A phenylalanine set in a helix, with a glutamine and several acidic residues nearby, marked the site considered here on the target, a DUF433 domain-containing protein. The binder was a nanobody (VHH), and each design was made by editing the running best and then compared with it. All structures were modeled, and every binding outcome was a prediction drawn from them rather than a measurement.

Target sequence: MLVFEKEQVPLHYDKYGAVRVIGSRVTLDTIVSFFEQGESPEEIVDGFPTLRRADVYAIVSYYLKNKTAVRAYLREREKRAKTLRKKVETRSNTRDLKKRLLARQTAK

Starting nanobody: QVQLQESGGGLVQAGGSLRLSCAVSGIFFDILNMYWYRQAPGKQRELVAIIRSDGSAAYADSAKGRFTISRDNTKNTVYLQMDNLKPEDTAVYYCNAKDASQRYWGQGTQVTVSS

The two are predicted to dock like this:
Amino acid sequence: MLVFEKEQVPLHYDKYGAVRVIGSRVTLDTIVSFFEQGESPEEIVDGFPTLRRADVYAIVSYYLKNKTAVRAYLREREKRAKTLRKKVETRSNTRDLKKRLLARQTAK
Amino acid sequence: QVQLQESGGGLVQAGGSLRLSCAVSGIFFDILNMYWYRQAPGKQRELVAIIRSDGSAAYADSAKGRFTISRDNTKNTVYLQMDNLKPEDTAVYYCNAKDASQRYWGQGTQVTVSS
């Protein structure tokens, strides 16, 4: 006898708020990006050896049923990524300036 | 005969850059989606980047922010610009093309990133 149960989507949040496939480092962002570029779930599975076939199909199905929410999540991810790049670039430029200044002082 | 020829691999220090090229012949390049894959020693081949015929692109997580795929339809060539290279980027890099019917593979070019 077949049993029809509600299955959980094989996704989880990591500690930085990125959604990743359970058992893999691959993000929801990556799966959706390749799917939207025309890659089938089979082609995505073939491209990432840590992915399980059933999981990729489940995630693509979840995306197709939840496009608005997933697209909002991806937009917010991109905003946060841009903000973080600006902060890192500012800190890196400041550290680089301090390093150059110290080098000039010691080279005297 | 469809032929894909990668070049531009080599030895580079960590933090360095390389630009890979893949020249395509024997097929109408402009309609192809083009891909870069890589295979590290003892590991399975993995997808790095795609560029579609219209120029839109997508990247694996390991490549985002460091690698850029591009194409030049006048030279029938796809490129992979690899910046801020890390030892874990060490692999054979394969060019791949897809049309509506099948995939075509290059021979690969070795990239070795020393620490």

Residues were numbered sequentially along each chain, not by an antibody scheme. That phenylalanine was the target's F34, and the other helical residues of the site were D29, T30, S33, Q37, E43 and G47. The target's loops supplied R25, V26, T27, G38, E39, F48 and P49.

The first design combined S56T in the binder's CDR2 with R103K in CDR3 and was predicted to bind more weakly than the start. Both edits were conservative, one keeping a hydroxyl and the other a positive charge. Neither nanobody could be placed reliably on the target, so contacts offered no explanation, and the start remained the running best.

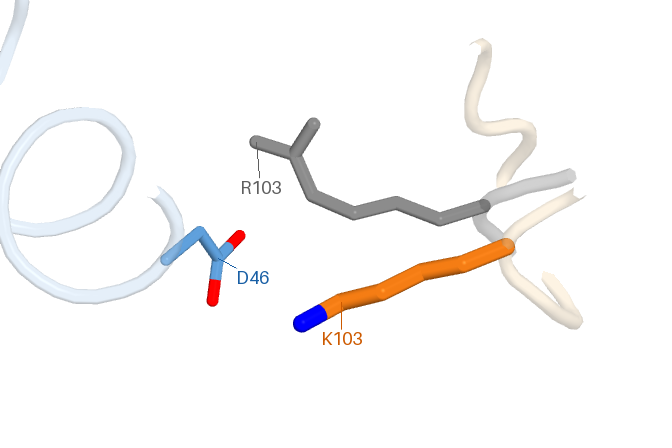
R103K near the target's D46, with the old binder laid onto the new pose, the old side chain in gray, the new one in orange and the target's residue in blue. These views use one predicted model apiece and draw its polar contacts as dashes; the text follows the consensus of the predictions, so the two can differ.

Q102R, in CDR3, left predicted binding about the same. It replaced a neutral amide with a longer, positively charged side chain, but the binder's position was uncertain both before and after. The edit was not kept.

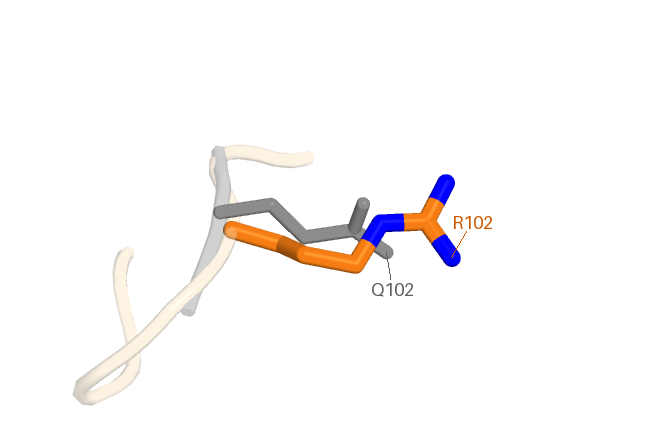
Q102R, with the old binder laid onto the new pose and no target residue close enough to draw.

F28T, in CDR1, was predicted to boost binding. The complex could now be modeled with confidence, although the new threonine made no consistent contact with the target. Trading a large aromatic ring for a small polar group may have acted indirectly, perhaps through the shape of the loop. This design became the running best.

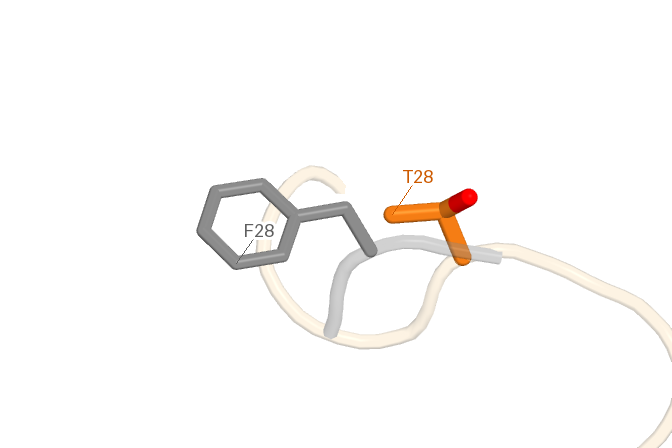
F28T, with no target residue within drawing distance.

With I50V, in CDR2, predicted binding was stronger. The isoleucine had rested against the target's F34 and E39, whereas valine, shorter by one carbon, met only F34. The gain plausibly came from keeping a hydrophobic contact with the ring while withdrawing nonpolar bulk from a carboxylate, which prefers water or polar partners. I50V was carried forward with F28T.

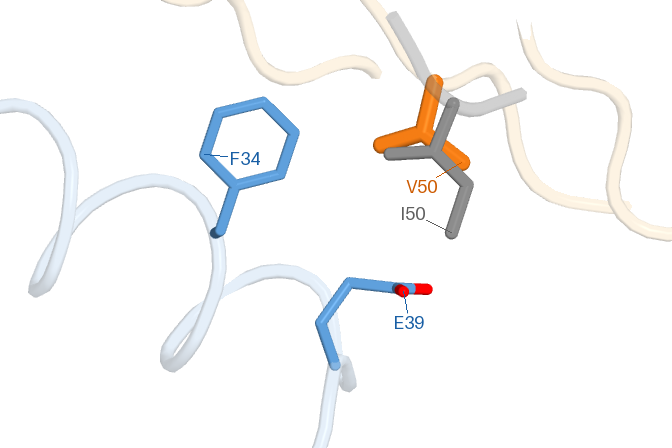
I50V beside the target's F34 and E39.

The A58G design, edited in CDR2, was predicted to bind far more weakly. The alanine had nestled against the target's S33, F34 and Q37, and with glycine the binder had no dependable placement. Losing the methyl group probably removed close packing against this helix, and glycine may also have loosened the binder's backbone.

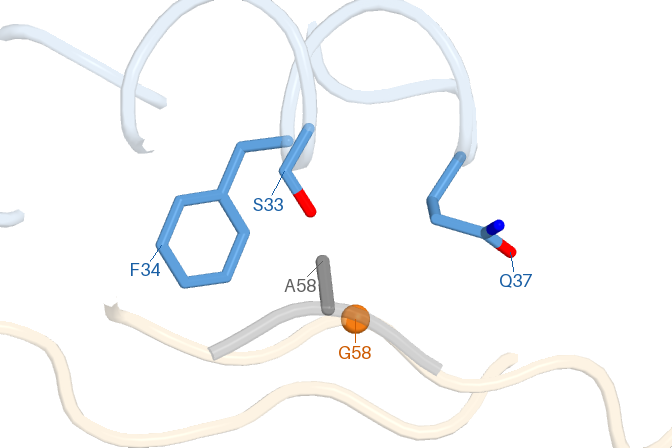
A58G with the target's S33, F34 and Q37.

Y59F, also in CDR2, made little difference to predicted binding. Tyrosine and phenylalanine alike only grazed the target's T30 and F34, suggesting that the hydroxyl contributed little. The running best kept its tyrosine.

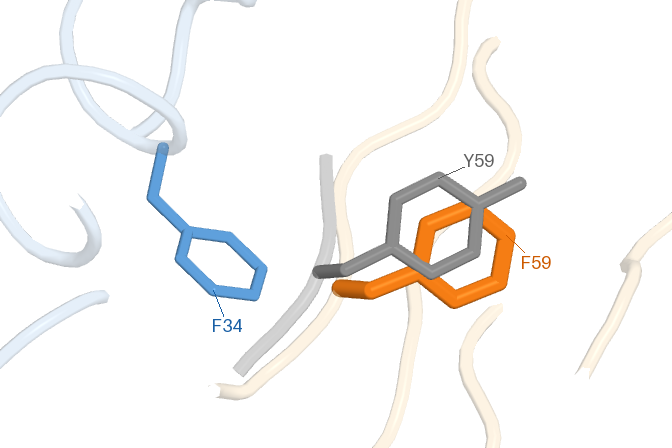
Y59F near the target's F34.

Together, Y59D and the CDR3 edit K98R were predicted to diminish binding sharply. The binder's Y59 had lightly touched the target's T30 and F34, while its K98 had lain against the target's E43 and formed a salt bridge with it. The edited complex was too uncertain to interpret. Arginine preserved the charge in a different shape, and aspartate put an acid in place of a ring, but their effects could not be separated.

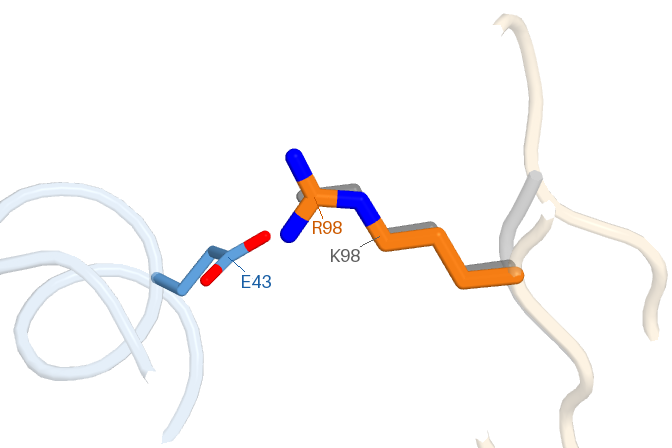
K98R and the target's E43, with the variant laid onto the earlier design's pose.

Predicted binding was weaker with R52Y in CDR2. The arginine had hydrogen-bonded to the backbone of the target's Q37, leaned on Q37 and G38, and formed a salt bridge with E39. Tyrosine lay against Q37 and E39 and hydrogen-bonded to E39, and elsewhere the binder's K98 lost its packing against the target's E43. A neutral hydroxyl apparently did not make up for the charge pair and the backbone bond.

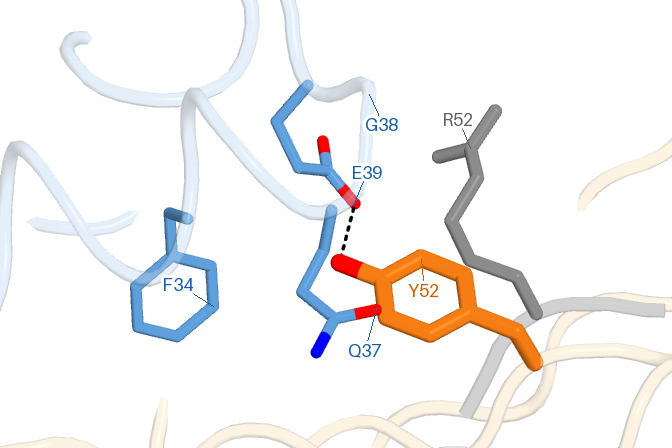
R52Y among the target's F34, Q37, G38 and E39.

A design carrying A58H and R103H was predicted to bind much more weakly. The alanine had fitted against the target's S33, F34 and Q37, while the arginine had only brushed the target's E43. With the histidines, no trustworthy arrangement emerged. Crowding by a ring in the alanine's place was a reasonable guess, though neither edit was tested alone.

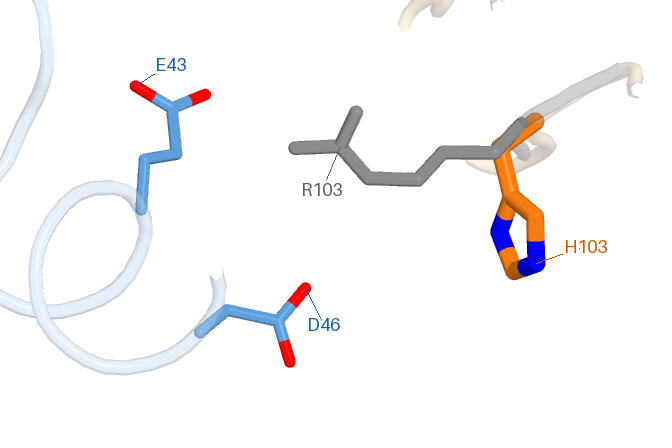
R103H near the target's E43 and D46, with the variant laid onto the earlier design's pose.

Y59E was predicted to diminish binding. Where tyrosine had skimmed the target's T30 and F34, glutamate skimmed S33 and F34, and the binder's K64 lost a hydrogen bond to the target's T30. Since phenylalanine had been tolerated here, the ring may have served to support neighboring parts of the binder. An acid might also have drawn the lysine away from its partner.

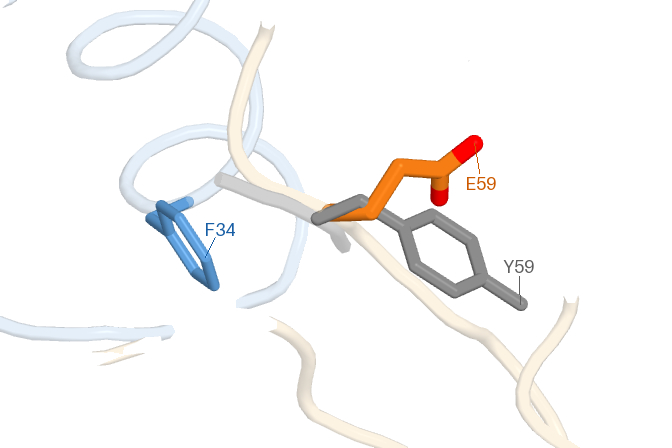
Y59E near the target's F34.

With R52E, predicted binding was far weaker. The edit reversed the charge of a side chain that had paired with the target's E39 and bonded to the backbone of Q37, and the binder could no longer be positioned with confidence. Repulsion from E39 and the loss of a hydrogen-bond donor were likely causes.

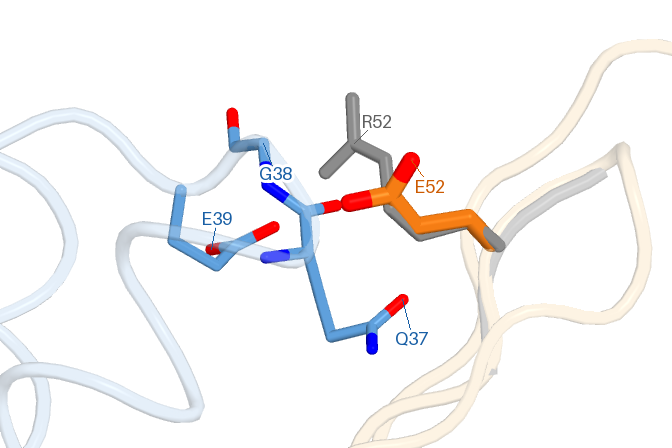
R52E with the target's Q37, G38 and E39, the variant laid onto the earlier design's pose.

The R52L design was also predicted to bind far more weakly. Leucine could supply neither the arginine's bond to the target's Q37 backbone nor its salt bridge with E39, and the modeled complex was unreliable. Because leucine is uncharged, repulsion could not be the whole story at this position, which seemed to need a side chain able to donate a hydrogen bond.

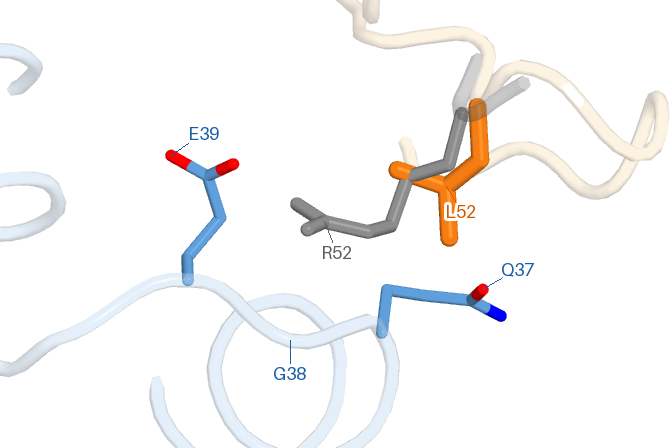
R52L beside the target's Q37, G38 and E39.

Pairing K98H with R103Y was predicted to diminish binding greatly. The lysine had formed a salt bridge with the target's E43, which the arginine had just reached, and the new residues could not be assigned contacts with any certainty. Removing positive charge from CDR3 probably suited this acidic surface poorly, but each edit's share was unknown.

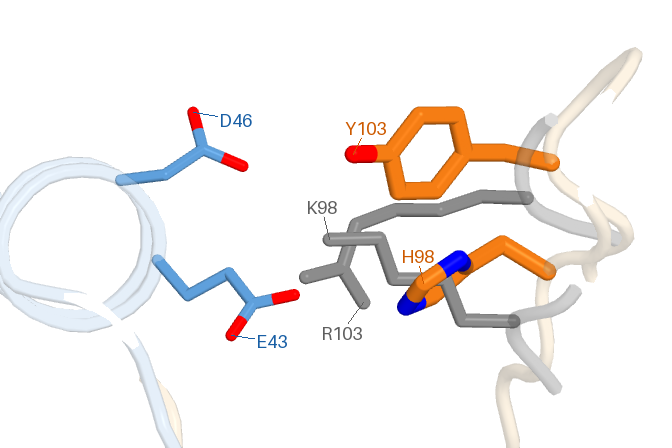
R103Y and K98H near the target's E43 and D46, with the variant laid onto the earlier design's pose.

R52S with K98R gave weaker predicted binding. These edits replaced the binder's salt-bridge partners for the target's E39 and E43, respectively, and left its placement in doubt. Serine may have been too short to stand in for arginine, or arginine may have fitted the lysine's place poorly. The running best still carried only F28T and I50V.

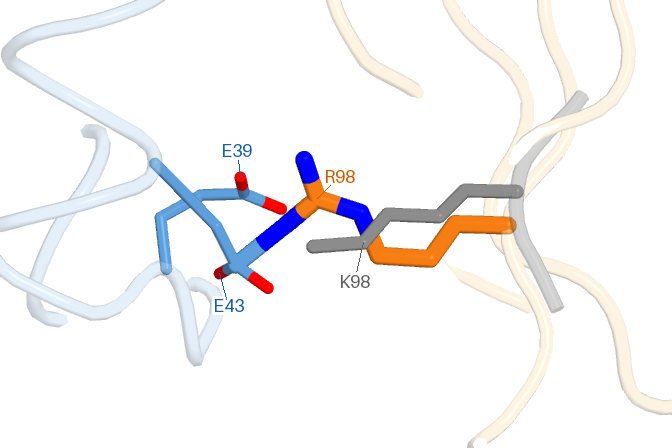
K98R with the target's E39 and E43.

A57T, in CDR2, was predicted to diminish binding. Both alanine and the bulkier, branched threonine made only glancing contact with the target's Q37, so the contacts did not explain the loss.

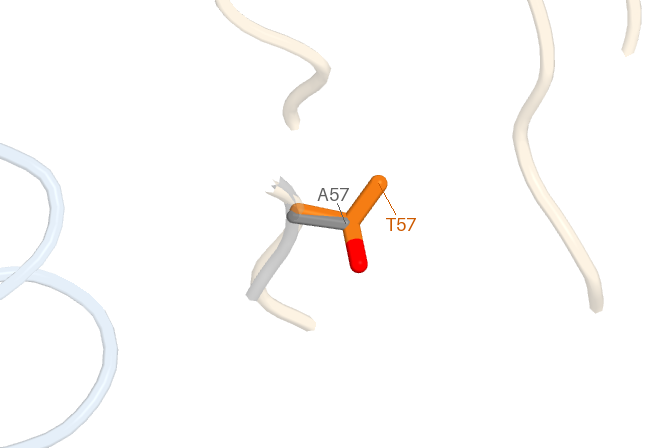
A57T, with no target residue near enough to show.

The design combining N33K in CDR1 with R52N was predicted to bind far more tightly. The binder's N33 had made no consistent target contact, but the lysine formed a salt bridge with the target's E39 and a hydrogen bond to the Q37 backbone. At binder position 52, asparagine gave up the arginine's salt bridge and packing, kept the bond to the target's Q37 backbone and bonded to that glutamine's side chain as well. The binder's K98 stopped packing against the target's E43 but retained the salt bridge.

The new residues appeared to divide the arginine's work, with lysine supplying the charge and asparagine a compact amide suited to glutamine. Neither edit was made alone, so the gain belonged to the pair, and both joined the running best.

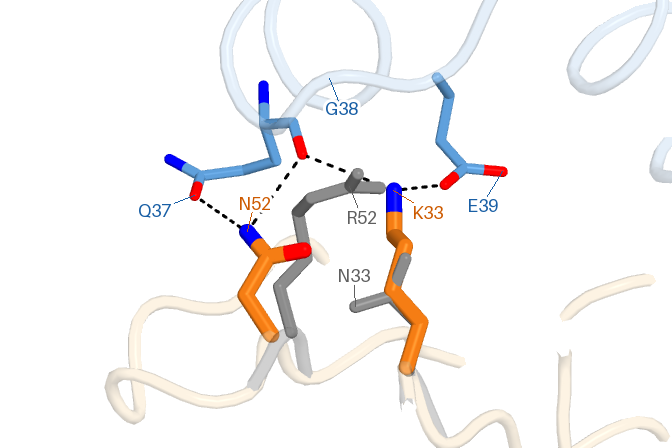
R52N and N33K with the target's Q37, G38 and E39.

K33I made predicted binding much weaker. Isoleucine had no lasting contact with the target, so the lysine's links to E39 and the Q37 backbone were gone. The interface also shifted: the binder's E46 met the target's P49, its V50 took over from its A58 against the target's Q37, and its R103 formed a salt bridge with the target's E39. These new contacts evidently did not compensate.

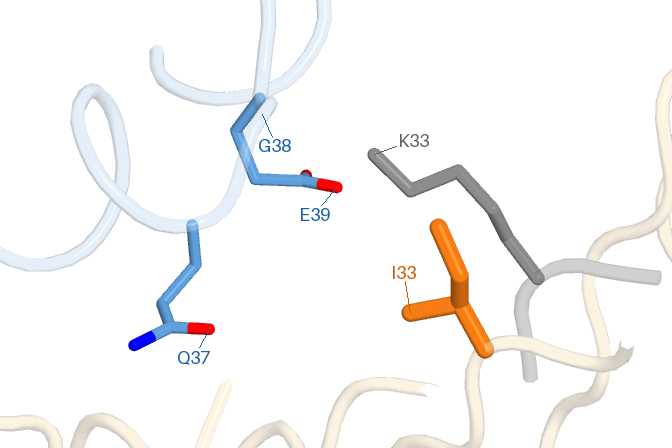
K33I beside the target's Q37, G38 and E39.

K33S was likewise predicted to diminish binding greatly. Serine, polar but short, held no steady contact where lysine had reached the target's Q37 and E39. The binder's K98 and R103 gained salt bridges to the target's E39, and R103 also to its E43. With asparagine at binder position 52, the lysine thus seemed to matter for its reach and placement, which charge arriving from CDR3 did not replace.

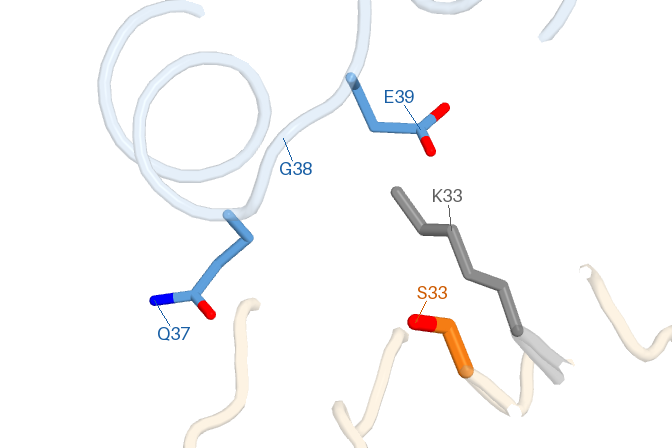
K33S beside the target's Q37, G38 and E39.

The best design overall carried F28T, N33K, I50V and R52N. It had a confidently modeled interface and was predicted to bind far more tightly than the start.

Final nanobody: QVQLQESGGGLVQAGGSLRLSCAVSGITFDILKMYWYRQAPGKQRELVAVINSDGSAAYADSAKGRFTISRDNTKNTVYLQMDNLKPEDTAVYYCNAKDASQRYWGQGTQVTVSS

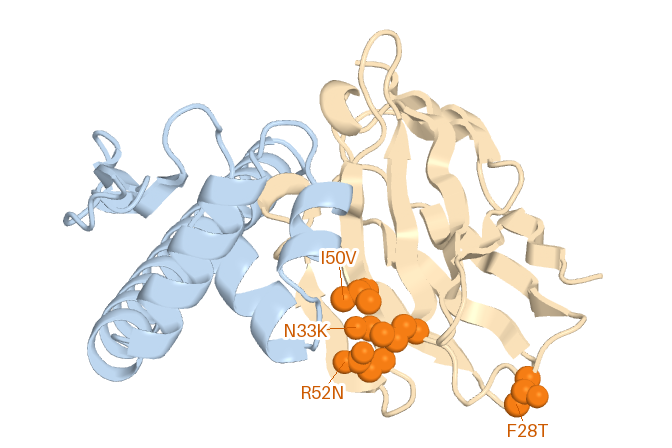
The whole final complex, with the target in pale blue, the binder in pale orange and the side chains that differ from the start as orange spheres.

Against this target, the predictions favored compact nonpolar side chains around F34, hydrogen-bond donors at Q37, and positive charges facing E39 and E43. On the binder, that meant valine at 50 and alanine at 58 against the ring, lysine at 33 together with asparagine at 52 along the target's Q37 to E39 stretch, and probably lysine at 98, which was only ever edited alongside another position. They also favored threonine over phenylalanine at binder position 28 and an aromatic ring at 59, although neither made much direct contact.

The rest of the modeled interface was not tested residue by residue. The binder's Y35 hydrogen-bonded to the target's E39, and its S56 to the target's Q37. In the binder's framework, L47 lay against the target's F34, G47 and F48 and made a backbone hydrogen bond with that glycine. The binder's A60 and Q44 met the target's F48 and P49, respectively, and its D61 hydrogen-bonded to the target's T27 and T30.

In the binder, the predictions disfavored glycine at 58, threonine at 57, an acid at 59, and glutamate, leucine or tyrosine at 52. With asparagine at 52, they strongly favored keeping the long, charged lysine at 33 over a hydrophobic or short polar replacement.